# A nanobody against an Actinomycetota response regulator

The target was a response regulator transcription factor from Actinomycetota, possibly just one domain of it, and the binder was a 120-residue nanobody. All structures and binding effects described here were computed, not measured.

Target sequence: MRKRVVAYVPELIDRSKVAAAAEVTFVSNPAELASVDADLVVVDLSRPGVVDVLPQIRARTIGFGRHTQRDILDAARAAGCDEVLVRSDFFPRIRELLS

Starting nanobody: QVQLQESGGGLVQAGGSLRLSCAASGSLSGFNSLGWYRQAPGKEREQVAGILNGGALDYADSVKGRFTISRDNDTVYLQMNSLKPEDTAVYYCAALKISRVIIGDVSIYWGQGTQVTVSS

Structure prediction before any mutation:
């Protein structure tokens, strides 16, 4: 059975890198993440609404953000995001993380 | 190889409008995503608007409700209304393609950029 990965990544370059790294289903709205049936959820923490939905996501969740957005990263950890990574850690490891 | 050329930039007063165009030298039908980025002096390049794979649209919060991205064949547009001084930047057209040759690779084609200056 292949891993079911769902992502909310609307930034074009980041989204394309995610799509190139694995078979991924994208949602258009972070609220949709509360009802997905997935093995792994990947989110861009910098986007509005993402931190707020994190407590409702049932799957293992990886969030990525910028090191300069410390408050957002800390809020994501507090909201229950399983892995909170800076971009410089996430993108070089993307194939490993999404496998 | 696709070449992208932006036009329509210029000097405009706050509250004004501009329409940017991005002409491609070839077909855009093979591209996964198309969009507009901007870069202000001393800042990183940022996405302004995008046509995502599947046709969904995305806008930066700072421009939502004021800017509209659209496409007509091999030309991409950005209609910019209610312009503010903080919109001053070089605007770049981008086309993105997922490589079938190098698995996991993304090719990004950039235009040369067009200056938009919004005076207060």

Residues are numbered sequentially along each chain, not by an antibody scheme. The starting design gathered around the target's P10–E11 loop and the helix after it. The nanobody's framework Y37 and Q47 hydrogen-bonded to this stretch, while its L96, I108 and W110 covered target I13. From CDR2, L52 lay against target P10, L12 and R15, N53 hydrogen-bonded to target R15, and D58 formed a salt bridge with target R47. From CDR3, I98 and V106 rested farther along the helix.

Each trial altered the baseline, meaning the best design up to that point, and was compared with it.

## The loops around the target helix

Trial 1. What L34I/L52K produced was far weaker predicted binding. The binder's L34 had only grazed target L12, whereas L52 had packed against target P10, L12 and R15. The variant had no reliable pose, leaving no new contacts to read. Lysine may have fitted poorly between nonpolar side chains and a positive arginine.

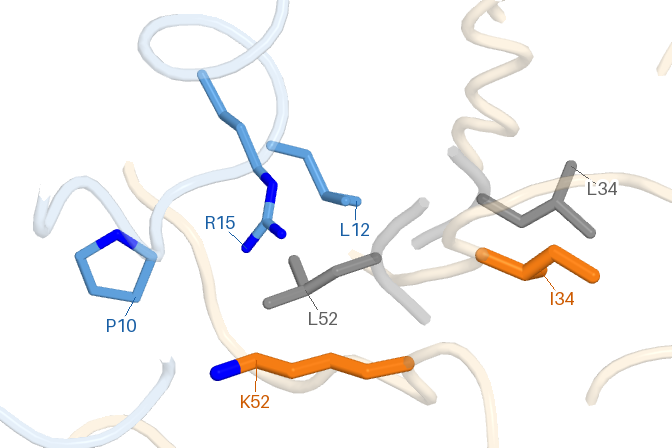
L52K and L34I near target P10, L12 and R15, with old side chains gray, new ones orange and target residues blue. The close-ups each come from a single predicted structure, whose polar contacts are dashed; the text follows the consensus of the predictions, so the two can differ.

Trial 2. The modelled effect of N32Y/I103Y on target engagement was an improvement, and the pair became the baseline. The binder's N32 had lacked a steady partner, but Y32 packed against target S16 and A19, small residues that a ring can cover. Y103 lost the backbone hydrogen bond that I103 had made to target R95. The binder's I98 and R100 gained helix contacts, so broader coverage plausibly outweighed that loss.

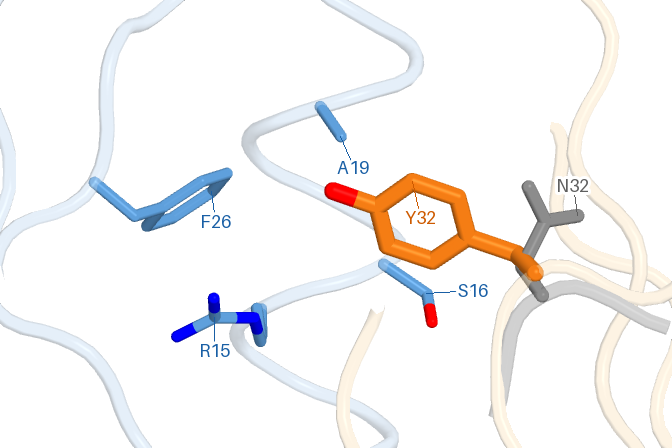
N32Y beside target R15, S16, A19 and F26.

Trial 3. For S33G/I108L, the model expected binding to rise, and both swaps were carried forward. The binder's I108 had packed on target I13 alone, while L108 reached L12 as well. G33 dropped serine's faint contact with target S16. The pose shifted: the binder's Y32 traded its helix packing for a backbone hydrogen bond to target R15, Y37 gained a bond to the target L12 backbone, and L52 reached target S28. A smaller residue at 33 and a differently branched one at 108 may together have allowed better seating.

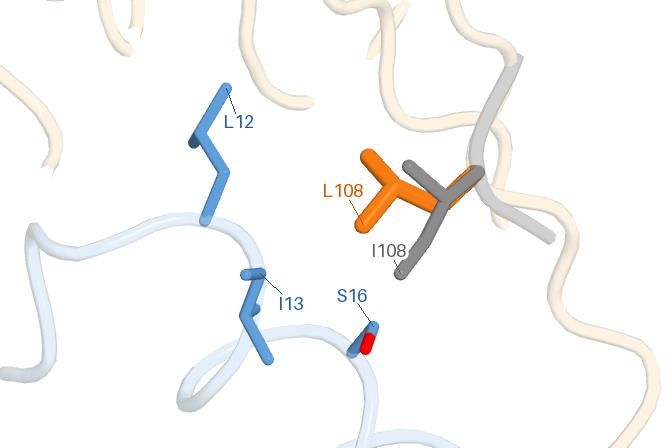
I108L with target L12, I13 and S16, the old binder laid onto the new pose.

Trial 4. The binder with G104A/L108Y was predicted to be a much weaker hit than the baseline. A104 added packing on target A20 and a backbone bond to target R95, but Y108 kept only I13 of leucine's two target partners. The pose moved, and the binder's Y37 lost its bond to the target L12 backbone. Tyrosine's hydroxyl may have suited this nonpolar patch badly, though alanine could also have restricted the loop.

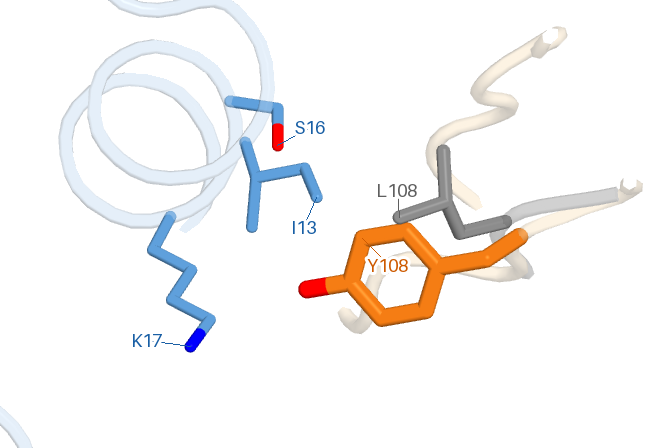
L108Y with target I13, S16 and K17, the old binder laid onto the new pose.

## The CDR2 face and the surroundings of target L12

Trial 5. Mutant L52Q/N53W had sharply diminished predicted binding. The binder's L52 had packed on target P10 and S28, which Q52 merely brushed. W53 found no steady partner in place of asparagine's hydrogen bonds to target R15 and the F26 backbone. Framework Q47 also lost both its bonds to the target backbone, suggesting that the disturbance spread beyond CDR2.

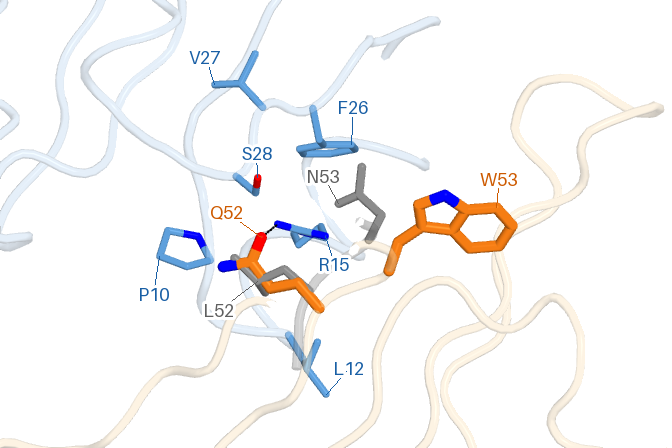
L52Q and N53W near target P10, L12, R15, F26 and S28.

Trial 6. G35R/D58Y produced far weaker computed binding, with no dependable pose. The binder's G35 had sat just within reach of target L12, where arginine probably lacked room. Replacing D58, which had packed on target P10, also removed the negative charge that paired with target R47. Either swap could have been responsible.

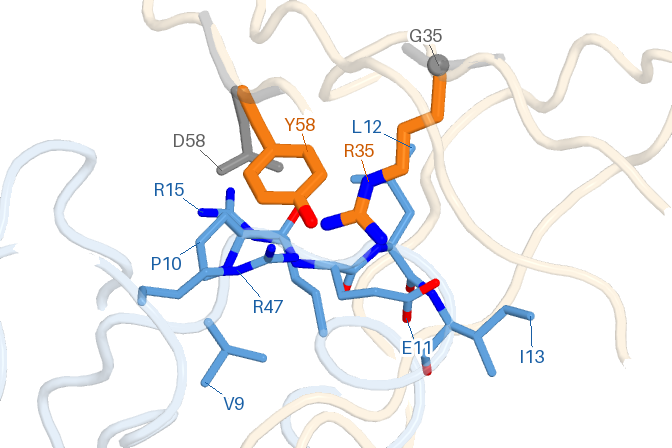
D58Y and G35R near target P10, L12 and R47, the variant laid onto the earlier design's pose.

Trial 7. With L96F/I98L, predicted target engagement was greatly reduced. The binder's L96 had packed on target R15 and S16, whereas F96 lay on L12 and S16. L98 touched target A20 instead of isoleucine's A19 and F26, and CDR2 lost contacts with target F26 and S28. Both swaps stayed hydrophobic, so shape seemed to matter here.

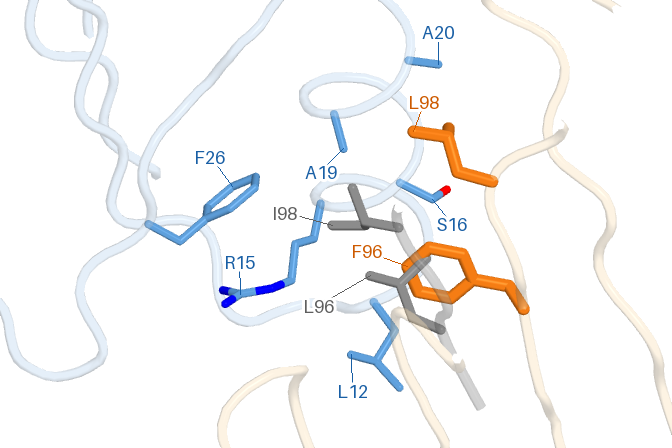
L96F and I98L among target L12, R15, S16, A19, A20 and F26.

Trial 8. For L52V/V106N, the model expected binding to fall steeply. The shorter V52 kept target P10 and met R15, but no longer reached S28. The binder's V106 had covered target S16, A19 and A20, while N106 only hydrogen-bonded to S16. That bond was probably a poor exchange for nonpolar packing over two alanines.

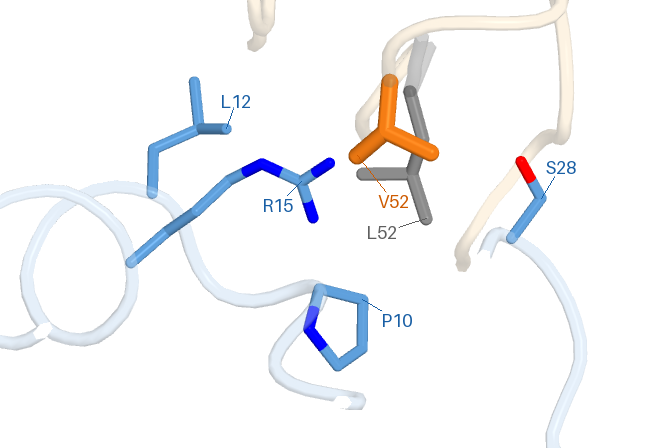
L52V beside target P10, L12, R15 and S28.

Trial 9. The G35F/L96Q binder was a far weaker predicted hit, and no trustworthy pose emerged. A ring replaced the glycine next to target L12, and a polar amide replaced the leucine that had packed on target R15 and S16. As in trial 6, crowding at binder position 35 was a plausible cause.

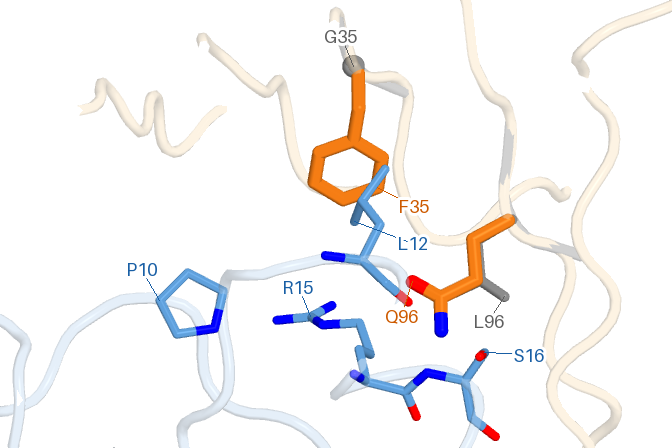
L96Q and G35F near target P10, L12, R15 and S16, the variant laid onto the earlier design's pose.

## CDR3 and its CDR1 neighbor

Trial 10. In mutant Y32N/L108P, modelled binding was greatly diminished. N32 lost the backbone bond that Y32 had made to target R15, and P108 kept target I13 but not L12. The pose shifted, costing the binder's Y37 and Q47 one bond each to the target backbone. Proline's short reach and constrained backbone may have unsettled the fit.

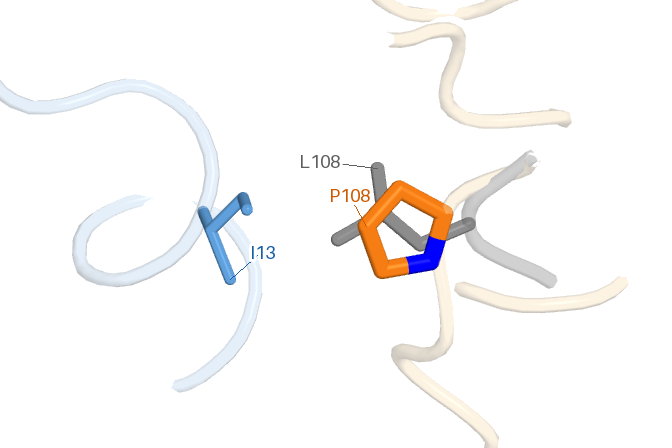
L108P with target I13, the old binder laid onto the new pose.

Trial 11. What A94W/G104F gave was much weaker predicted binding. Both binder positions had been only marginally in contact. Now W94 packed on target L12 and I13, and F104 on target A20, A21, I94 and R95, but in a different pose. The rings probably gained their contacts by displacing a better arrangement.

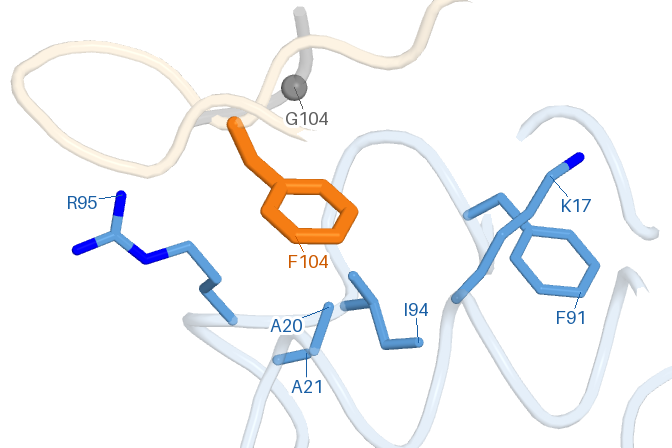
G104F near target A20, A21, I94 and R95, the old binder laid onto the new pose.

Trial 12. Y32N/Y103I improved computed target engagement and became the baseline. N32 hydrogen-bonded to target R15, where Y32 had used its backbone. I103 packed on target R2 and E23 in place of tyrosine's A22 and E23. This undid trial 2, suggesting that the preferred residues depended on the pose adopted after S33G/I108L. It also made L108P the likelier cause of the loss in trial 10.

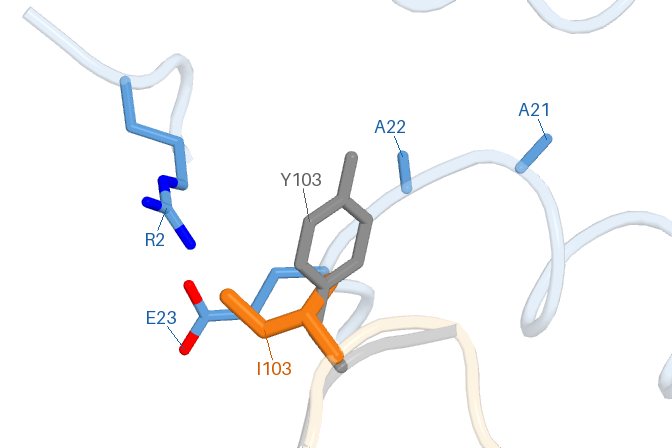
Y103I beside target R2, A21, A22 and E23.

## The rim at target R15, F26 and S28

Trial 13. For N53H/Y59E, the model expected binding to hold about level, and the baseline stayed. The binder's N53 had hydrogen-bonded to target R15, the F26 backbone and S28. H53 kept only the S28 bond, made through its own backbone. E59 just brushed target R47, where Y59 had had no steady contact. The lost bonds apparently counted for little, perhaps because water can replace them at an interface edge.

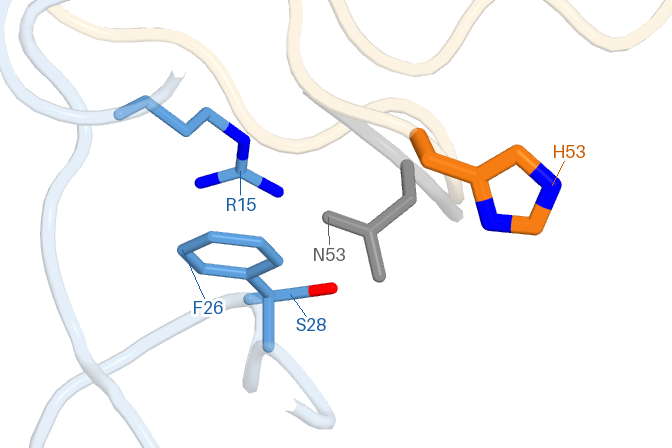
N53H beside target R15, F26 and S28.

Trial 14. The binder with N32L/L34G was predicted to be a weaker hit. L32 bonded to target R15 through its backbone and added packing on target F26, while G34, like L34, only grazed target L12. Elsewhere, the binder's Q47, N53 and I98 each lost a contact. Removing the leucine at 34 may have loosened the nanobody's own support for its binding face.

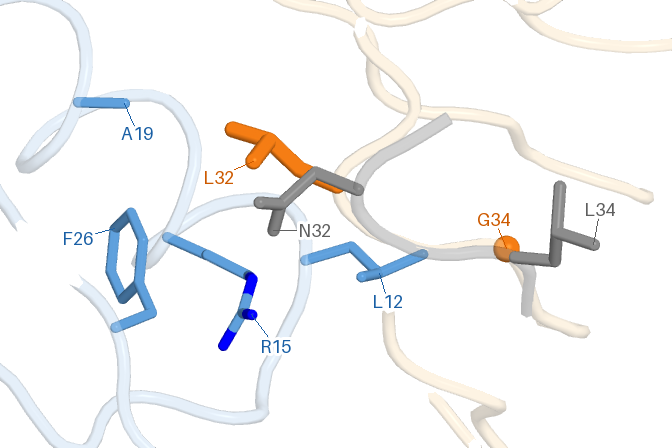
N32L and L34G near target L12, R15, A19 and F26.

Trial 15. Mutant N53Q/L96Q showed diminished predicted binding. Q53 lost all of asparagine's bonds and scarcely reached target S28. Q96 kept leucine's packing on target R15 and added hydrogen bonds to target R15, S16 and the L12 backbone, while the binder's N32 lost its bond to R15. The new bonds may not have repaid the cost of burying an amide.

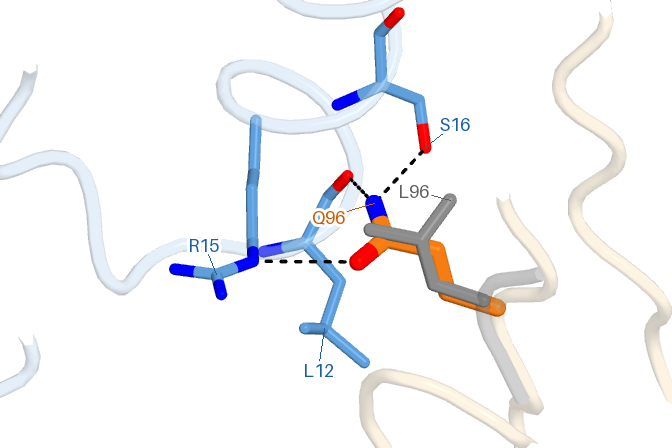
L96Q with target L12, R15 and S16.

Trial 16. N53L/L108F left modelled binding about unaltered and was not kept. L53 gave up asparagine's hydrogen bonds, while F108 packed on both target L12 and I13, as leucine had. A ring was thus tolerated at binder position 108. Covering both residues seemed the important feature, which tyrosine and proline had not managed.

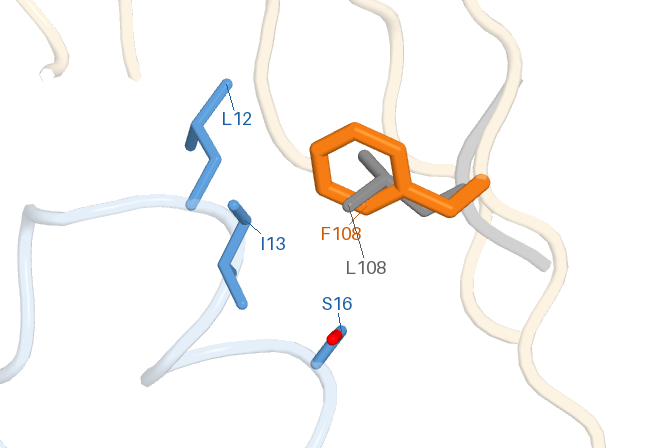
L108F with target L12, I13 and S16.

Trial 17. With N53G/A56V, predicted engagement was comparable to the baseline, which remained in place. G53 retained only the backbone bond to target S28, and V56 packed on S28 as alanine had. The side chain at binder position 53 looked dispensable, and the larger one at 56 found no new partner.

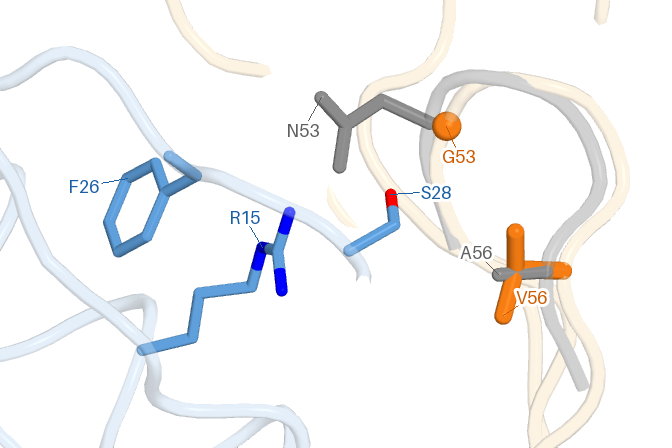
N53G and A56V near target R15, F26 and S28.

Trial 18. For G35A/N53H, binding was expected to hold roughly steady, and neither swap was adopted. A35 turned glycine's faint contact with target L12 into packing, and the binder's L96 also reached L12. H53 made no hydrogen bonds, only brushing target R15 and S28. A methyl group apparently fitted at binder position 35, unlike the large side chains tried earlier.

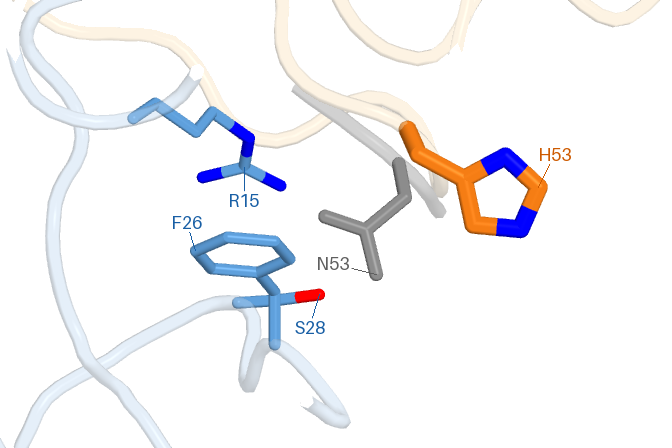
N53H near target R15, F26 and S28.

Trial 19. The G33L/N53G binder was a weaker predicted hit. G53 again kept only the backbone bond to target S28. Where G33 had grazed target L12, L33 packed on P10, L12 and R15. The binder's A94 and L96 also gained target L12, but L108 lost target I13. Since N53G had been tolerated in trial 17, bulk at 33 was the likelier problem.

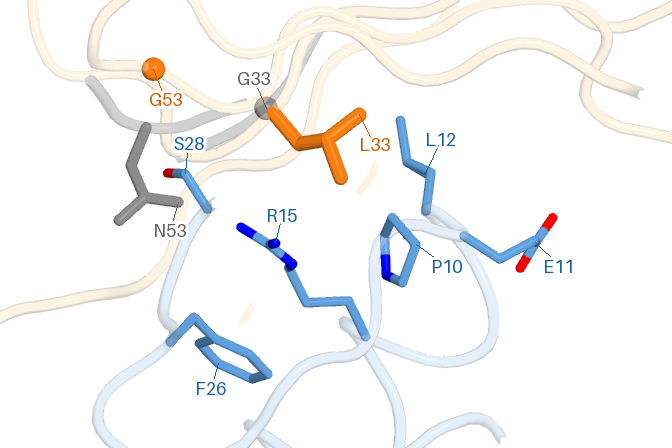
G33L and N53G near target P10, L12, R15, F26 and S28.

## The resulting interface

The best design came from trial 12 and differed from the start only by S33G/I108L. Its predicted binding was far better than the starting design's, and its interface was modelled with confidence.

Final nanobody: QVQLQESGGGLVQAGGSLRLSCAASGSLSGFNGLGWYRQAPGKEREQVAGILNGGALDYADSVKGRFTISRDNDTVYLQMNSLKPEDTAVYYCAALKISRVIIGDVSLYWGQGTQVTVSS

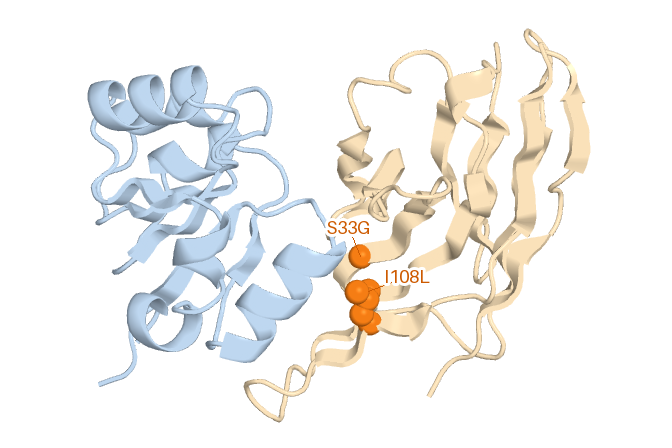
The whole final complex, with the target pale blue, the binder pale orange and the side chains that differ from the start as orange spheres.

Because swaps came in pairs, preferences at single positions are inferences. The predictions favor a binder that encloses target L12 and I13, with Y37, W110 and a nonpolar residue at 108 that spans both, either leucine or phenylalanine. Hydrogen bonds from the binder's Y37 and Q47 to the target's P10–I13 backbone accompany this fit. Around it, they favor nonpolar L52 on target P10 and S28, nonpolar L96, I98 and V106 along the helix, N32 bonding to target R15, and acidic D58 opposite target R47.

They also favor small residues near target L12: glycine at binder position 33, and glycine or alanine at 35. Position 53 is permissive despite its hydrogen bonds. The changes to avoid are bulk at 33, 35, 94 or 104, tyrosine or proline at 108, replacement of L34, and polar side chains at 52, 96 or 106. Extra contacts that disturbed the fit around target L12 and I13 did not raise predicted binding.